Interviewer: What chemical problem does this site on human Elongator complex protein 6 (ELP6) pose?

Designer: It combines an acidic stretch, several arginines and a hydrophobic patch, so a binder must accommodate both charges while covering nonpolar surface. Every structure and binding effect here is computed, not measured.

Interviewer: The target sequence is: MFVELNNLLNTTPDRAEQGKLTLLCDAKTDGSFLVHHFLSFYLKANCKVCFVALIQSFSHYSIVGQKLGVSLTMARERGQLVFLEGLKSAVDVVFQAQKEPHPLQFLREANAGNLKPLFEFVREALKPVDSGEARWTYPVLLVDDLSVLLSLGMGAVAVLDFIHYCRATVCWELKGNMVVLVHDSGDAEDEENDILLNGLSHQSHLILRAEGLATGFCRDVHGQLRILWRRPSQPAVHRDQSFTYQYKIQDKSVSFFAKGMSPAVL

The starting nanobody is: QVQLVESGGGLVQAGGSLRLSCAASGRTFSSYAMAWFRRAPGKEREFVAAISRSGGYTFYTDSVKGRFTISRDHAKNTVSLQMNSLRPEDTAVYYCAADTEGFYLVEPDEYDYWGQGTRVTVSA

Predicted starting complex, target first:
Amino acid sequence: MFVELNNLLNTTPDRAEQGKLTLLCDAKTDGSFLVHHFLSFYLKANCKVCFVALIQSFSHYSIVGQKLGVSLTMARERGQLVFLEGLKSAVDVVFQAQKEPHPLQFLREANAGNLKPLFEFVREALKPVDSGEARWTYPVLLVDDLSVLLSLGMGAVAVLDFIHYCRATVCWELKGNMVVLVHDSGDAEDEENDILLNGLSHQSHLILRAEGLATGFCRDVHGQLRILWRRPSQPAVHRDQSFTYQYKIQDKSVSFFAKGMSPAVL
Amino acid sequence: QVQLVESGGGLVQAGGSLRLSCAASGRTFSSYAMAWFRRAPGKEREFVAAISRSGGYTFYTDSVKGRFTISRDHAKNTVSLQMNSLRPEDTAVYYCAADTEGFYLVEPDEYDYWGQGTRVTVSA
């Protein structure tokens, strides 16, 4: 996890709020460092984590996780991390007979548009244990990324319904947290992307938006992060608050600077 | 650079209807989320309705939901607010606003561009 991001969010693994949906989005840049941050954060918080990885491999996240001080291999072996690997599962789904239910069965033409099996997988992965003692602090769902579902021909409404069911189960019933990534295509003609981003924004308590710099060469600044705090249950009572920082990604850390200040100036 | 000009305000009896229009100038209209705000006498600006840059997502404050409809026309570079079943408490100056991020936002200080406003008066 990135300590400087925790400072901006005024949180630590021991003090994280529960029952929240966090939207991660990026425009003209790669915001995946935010996914790695929250994955390591919640593993260090001793949470039960269900991670739906629709593009990248387990090995990819494991390599980055090690740099951030977590072993994804050990977390999975001890039952803390349930990892769904979309790329590997896509191969399995394509080459096997359609006789067994699968969380990613929407990849089969006969099941296109049906995200209920994926929701059932998430619910089963995060359900409470009947032993009477909580082994994990709370459940967490991470999804990297929902834009892949749109690319596979899902409608934005179907994806929003899936997230609503997950939020009702993970956030409301189980008092856990959710973190989802959506890429902003930046294309006004991309109506499904626009509906998904705005629909998720409406349900979110926190939005982290990573943006690429417009022009010029700046080796000391890699992008801009906007942090938007929301109260979706009481919008008329609570004001949304927005803060903007520039950032630089390093091998094991991310540095943040107030808008209008850069490492070259300070 | 965007200039916003509202029109369609006026005096109407309670239960009546008005249609507000916001004409936008500039090449980047399709890149902006658009919103309507209003300022009642003695009050601060409050959010009324928003429409996403594609027009695919709309959001309304609770007091106008079901009565007001926001829409946009990319060919004409306009945003409209159809206001039905008007009430005296809808009396305000109505402002059009534009945001470059494409999210709907409810806070006035998050919007980059503003029109001058159009007055709506609803008599009892």

Numbering runs sequentially along each chain, without an antibody scheme. The first step is Glu107→Ser in the binder's CDR3. The glutamate rests against target Arg239 and Asp240, hydrogen-bonding to the latter's backbone. Is the change beneficial, detrimental or neutral?

Designer: Neutral, as predicted, so the parent sequence, our best so far, stays. The variant has no reliable pose, but the glutamate seems dispensable.

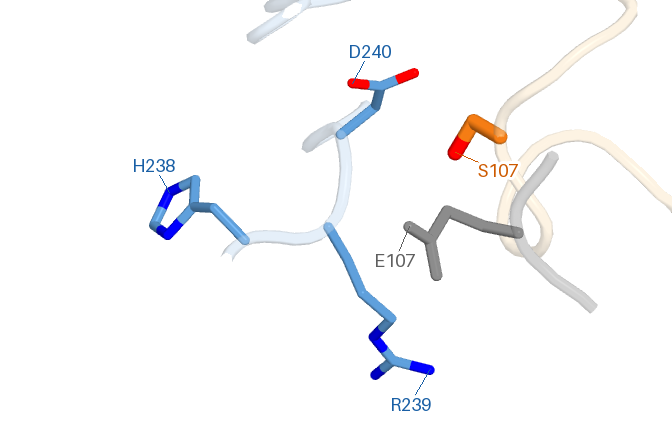
Glu107→Ser near target His238, Arg239 and Asp240, with the old side chain gray, the new one orange and target residues blue. Here and below, any dashes link polar atoms that lie close in one sampled model; the text goes by what most predictions agree on, which may be fewer bonds.

Interviewer: Next come Tyr57→Trp and Glu101→Ser. In CDR2, Tyr57 lies against target Asn198 and Gly199; in CDR3, Glu101 pairs with target Arg226 but sits near the like-charged Glu211. Stronger binder or weaker?

Designer: A weaker one, by prediction, and it is dropped. Neither new residue is placed confidently, so the cause is unclear.

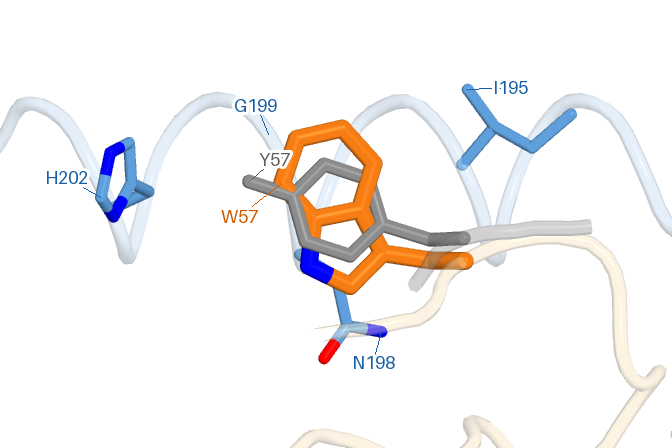
Tyr57→Trp beside target Ile195, Asn198, Gly199 and His202.

Interviewer: Take Tyr57→Thr and Glu101→Ser at those same contacts, plus Ser31→Arg in CDR1, where serine has no steady partner. Are they tolerated without loss of affinity?

Designer: No, predicted affinity falls, and the parent sequence stands. There is no dependable pose, though both this step and the previous one may suffer from losing the tyrosine's fit against the target helix.

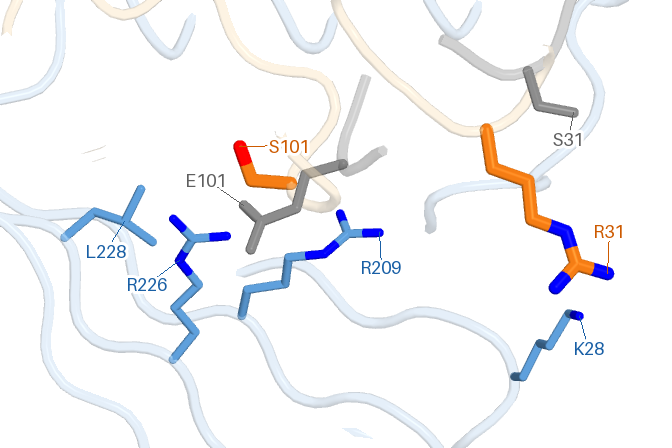
Glu101→Ser and Ser31→Arg with target Lys28, Arg209, Arg226 and Leu228.

Interviewer: Now Ser31→Arg, Glu101→Thr and Glu107→Ser join Val106→Thr, whose CDR3 valine only grazes target Asp240. Will the target be bound less tightly?

Designer: No, more tightly in the model, and this becomes the parent sequence. Thr101 lies against target Arg209 and Arg226, with a backbone hydrogen bond to Arg209. Thr106 meets target Pro235 and hydrogen-bonds to Asp240 through backbone and side chain. Ser107 keeps the glutamate's contacts, while Arg31 finds no steady partner. A hydroxyl plausibly suits Asp240 better than valine's methyl, but no single change can be credited.

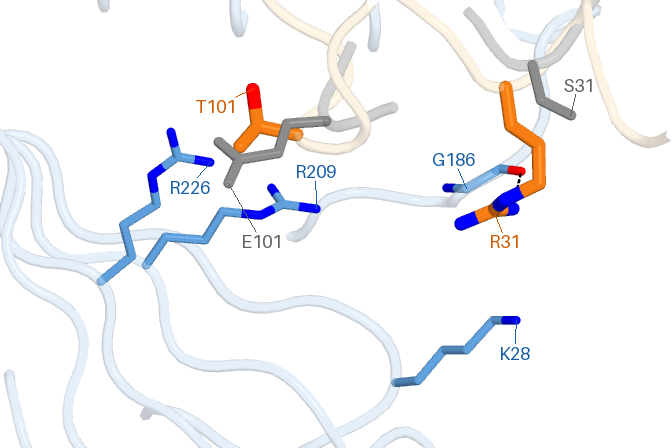
Glu101→Thr and Ser31→Arg with target Lys28, Gly186, Arg209 and Arg226.

Interviewer: Consider Ser30→Arg, Ala33→Val, Thr101→Ser and Leu105→Met. In CDR1, Ser30 brushes target Ala188 and Ala33 has no steady contact. Thr101 meets those two arginines, and Leu105 skims target Arg226, Leu228, Arg230 and Asp240. Beneficial, detrimental or neutral?

Designer: Beneficial, the prediction says, and all four carry forward. Arg30 forms a salt bridge with target Glu189, and Met105 settles against target Leu228. Ser101 keeps the backbone bond but loses the packing, and binder Ser107 loses its hydrogen bond. Charge pairing and methionine's flexible nonpolar chain may each contribute.

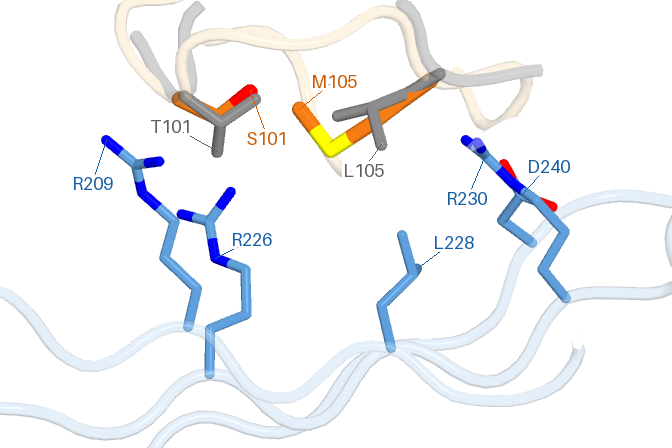
Thr101→Ser and Leu105→Met among target Arg209, Arg226, Leu228, Arg230 and Asp240.

Interviewer: Try Arg30→Ser, Val33→Ile and, in the framework, Lys65→Glu. Only Arg30 has a steady partner, target Glu189. Stronger or weaker than the parent sequence?

Designer: Far weaker, as computed, so none is kept. With no trustworthy pose, contacts cannot identify the cause.

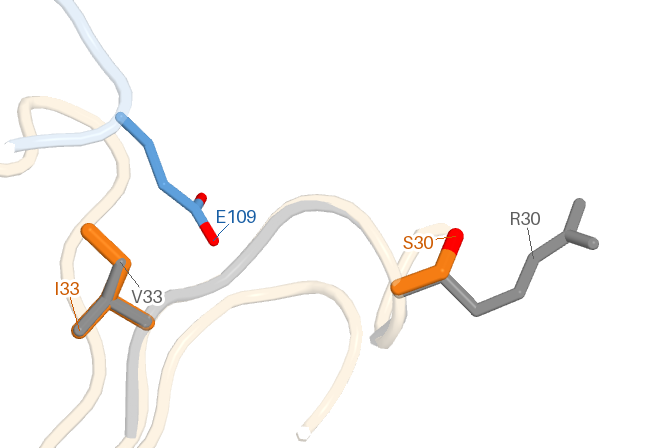
Arg30→Ser and Val33→Ile with target Glu109, the old binder laid onto the new pose.

Interviewer: What about Arg53→Lys, Gly55→Lys and Thr106→Lys? In CDR2, Arg53 bridges target Asp184 and Asp194, and Gly55 just reaches Asp194; Thr106 bonds to target Asp240. Is affinity preserved?

Designer: No, the predicted loss is large, and the parent sequence remains. The pose is uncertain, but positive charge near acids seems insufficient. Lysine may not span two carboxylates as arginine does, or fit where glycine and threonine sit.

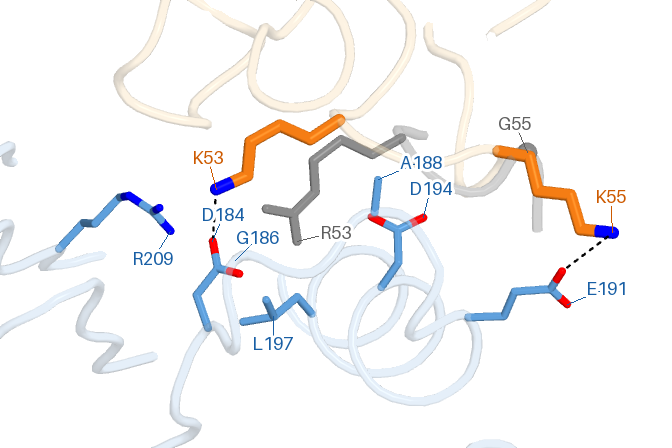
Arg53→Lys and Gly55→Lys near target Asp184, Glu191 and Asp194.

Interviewer: Suppose we take just Arg30→Ser and Lys65→Glu, replacing the partner of target Glu189 and a lysine with no steady contact. Is binding looser?

Designer: No, it is modelled as about equally tight, and the parent sequence stays. Ser30 merely brushes target Ala188, so the salt bridge appears optional. This implicates Val33→Ile in the earlier large loss, at least alongside these changes. Perhaps its extra bulk disturbs the binder's own loops.

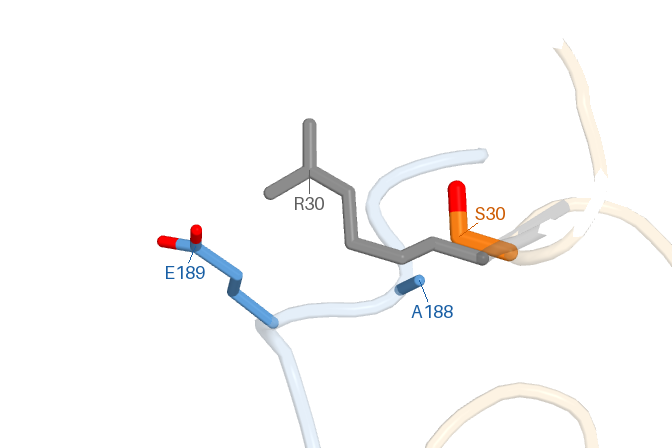
Arg30→Ser beside target Ala188 and Glu189.

Interviewer: Next are Tyr57→His, Tyr104→Gln and Thr106→Glu. Tyr57 covers target Asn198 and Gly199, and Thr106 holds target Asp240. Tyr104 lies against target His202 and Arg230, hydrogen-bonding to both and to Asn198. Beneficial, detrimental or neutral?

Designer: Strongly detrimental in the prediction, so they are discarded. No reliable pose emerges. Reduced aromatic surface and an acid facing Asp240 are plausible causes that this step cannot separate.

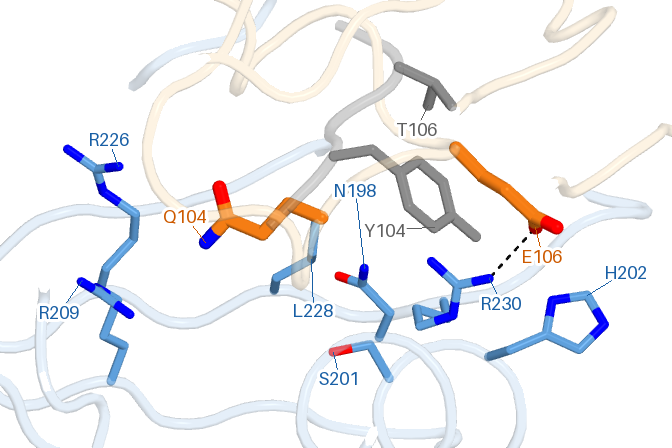
Tyr104→Gln and Thr106→Glu with target Asn198, His202, Arg226 and Arg230.

Interviewer: Now Arg27→Phe, Thr61→Glu, Lys65→Glu and Phe103→Tyr. The first three, in CDR1 and the framework, lack steady contacts. Phe103 in CDR3 nestles against target Cys25, Leu197, Ser201, Ile207 and Arg209. Stronger or weaker?

Designer: A stronger binder, by prediction, and the new parent sequence. Tyr103 keeps most of those contacts, trading target Cys25 for Leu228, and binder Arg30 gains packing against target Ala188. Tyrosine may suit a hydrophobic patch with a polar rim. The other three still lack steady contacts but could contribute indirectly.

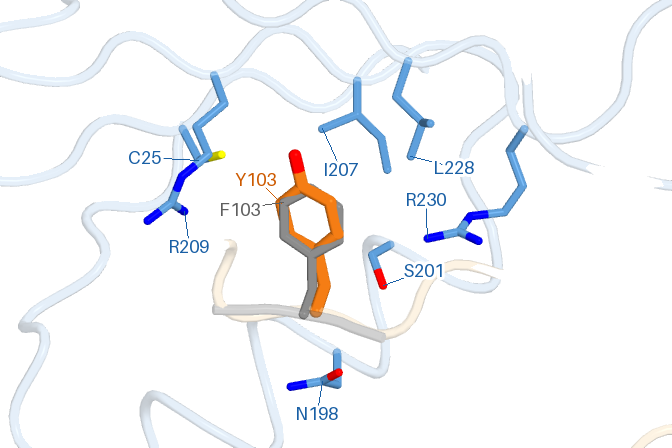
Phe103→Tyr among target Cys25, Ser201, Ile207, Arg209 and Leu228.

Interviewer: Then Phe59→His and Glu61→Thr. Phe59 in CDR2 leans on target His202, while Glu61 has no steady partner. Are they tolerated?

Designer: Yes, with computed affinity about unchanged, though neither is adopted. His59 hardly reaches His202, while binder Tyr103 and Met105 gain contact with target Asn198 and Arg226, respectively, possibly compensating.

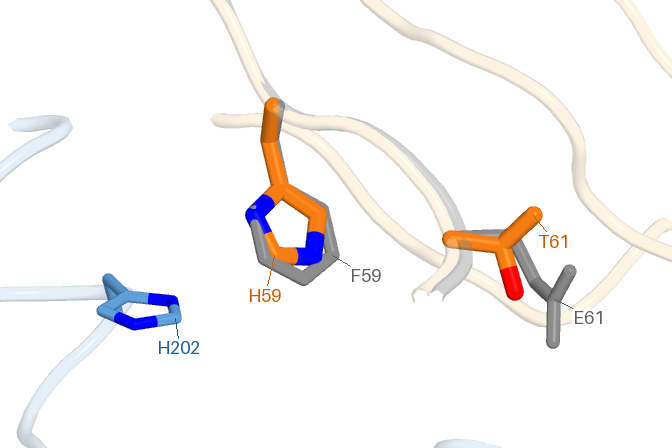
Phe59→His and Glu61→Thr with target His202.

Interviewer: Pair Phe59→His, at that same contact, with Asp109→Glu in CDR3, where aspartate touches nothing steadily. Will the target be held less tightly?

Designer: No, about equally tightly in the model, leaving the parent sequence in place. His59 and Glu109 only graze target His202 and Arg239, respectively. Target Arg226 loses its salt bridge with binder Asp99 but gains a hydrogen bond from binder Ser101, perhaps an even trade.

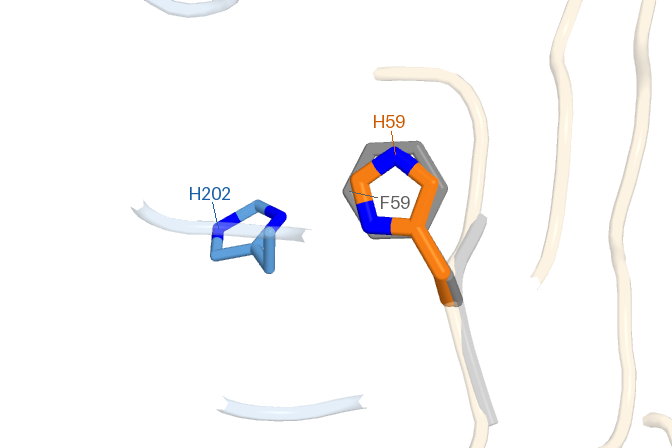
Phe59→His beside target His202.

Interviewer: How would you label Asp109→Glu alone, replacing that unengaged aspartate: beneficial, detrimental or neutral?

Designer: Neutral by prediction, and not retained. The longer side chain forms a salt bridge with target Arg239, but such a pair may scarcely repay the cost of displacing water.

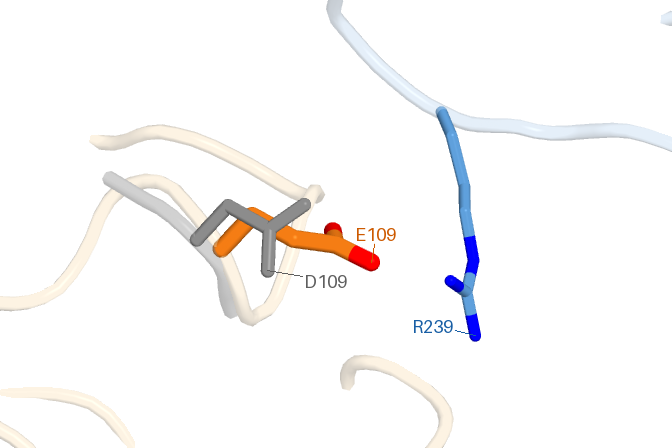
Asp109→Glu beside target Arg239.

Interviewer: Consider Arg31→Thr, Glu61→Thr and Glu110→Asp. Only Glu110, in CDR3, has a steady contact, touching and hydrogen-bonding to target Ser242. Stronger or weaker?

Designer: Probably weaker, as modelled, so the parent sequence holds. Asp110 keeps the hydrogen bond without the packing, Thr31 brushes target Ala188, and binder Thr106 loses its backbone bond to target Asp240. The shorter acid may shift CDR3, though gains elsewhere, including a salt bridge from binder Asp112 to target Arg226, cloud the explanation.

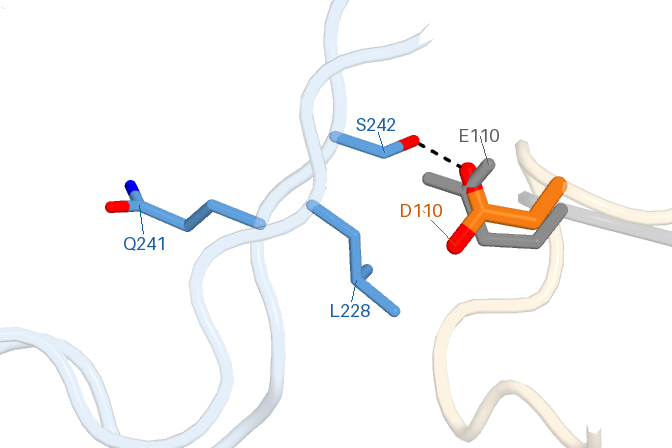
Glu110→Asp near target Leu228, Gln241 and Ser242.

Interviewer: Combine Phe59→His, Glu61→Thr and Asp109→Glu, where only the phenylalanine has a steady partner, target His202. Is that tolerated without loss?

Designer: Yes, expected affinity is about the same, and the parent sequence stays. His59 loosens that contact, Glu109 pairs with target Arg239, and binder Asp99 loses its bridge to target Arg226. These shifts may cancel.

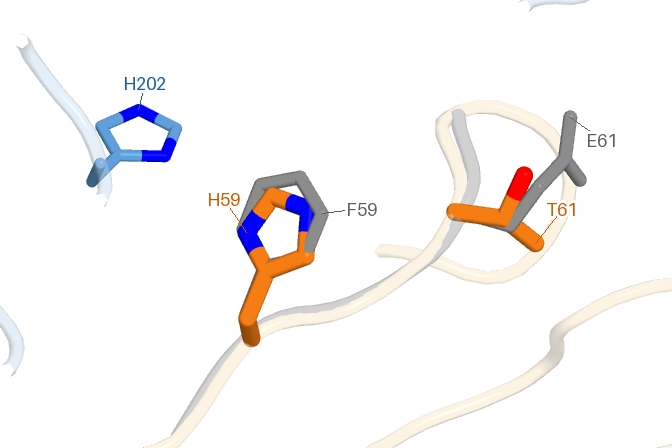
Phe59→His and Glu61→Thr shown with target His202.

Interviewer: Which design is best overall?

Designer: The one from the tenth step. It is predicted to bind far better than the start, with moderate confidence in its interface. It carries Arg27→Phe, Ser30→Arg, Ser31→Arg, Ala33→Val, Thr61→Glu, Lys65→Glu, Glu101→Ser, Phe103→Tyr, Leu105→Met, Val106→Thr and Glu107→Ser.

Its sequence is: QVQLVESGGGLVQAGGSLRLSCAASGFTFRRYVMAWFRRAPGKEREFVAAISRSGGYTFYEDSVEGRFTISRDHAKNTVSLQMNSLRPEDTAVYYCAADTSGYYMTSPDEYDYWGQGTRVTVSA

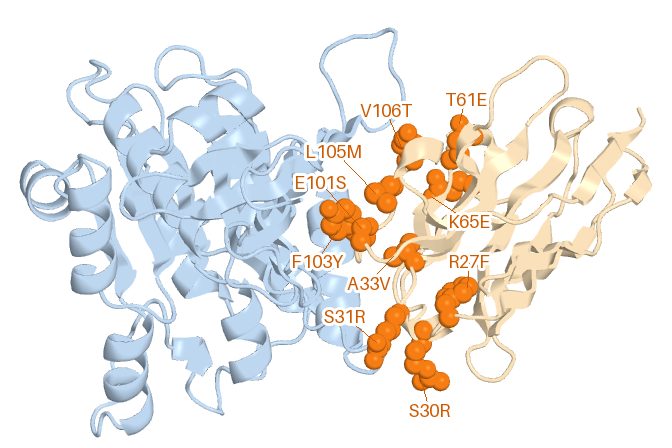
The whole final complex, with the target pale blue, the binder pale orange and side chains that differ from the start as orange spheres.

Interviewer: What does this target want from a binder?

Designer: The predictions favor a CDR2 offering the hydroxyls of Ser52 and Ser54 to target Asp194, Arg53 to target Asp184 and Asp194, and the ring of Tyr57 to the target helix. In CDR3 they favor a small polar residue at 101, Tyr103 on the hydrophobic patch, Tyr104 against target His202 and Arg230, Met105 on target Leu228, and Thr106 bonding to target Asp240. These preferences rest on modelled contacts and grouped changes.

Salt bridges from binder positions 30 and 109 add little predicted affinity. The predictions disfavor isoleucine at binder position 33, and combinations that replace Arg53, Gly55, Tyr57 or Tyr104 or put a long charged side chain at 106.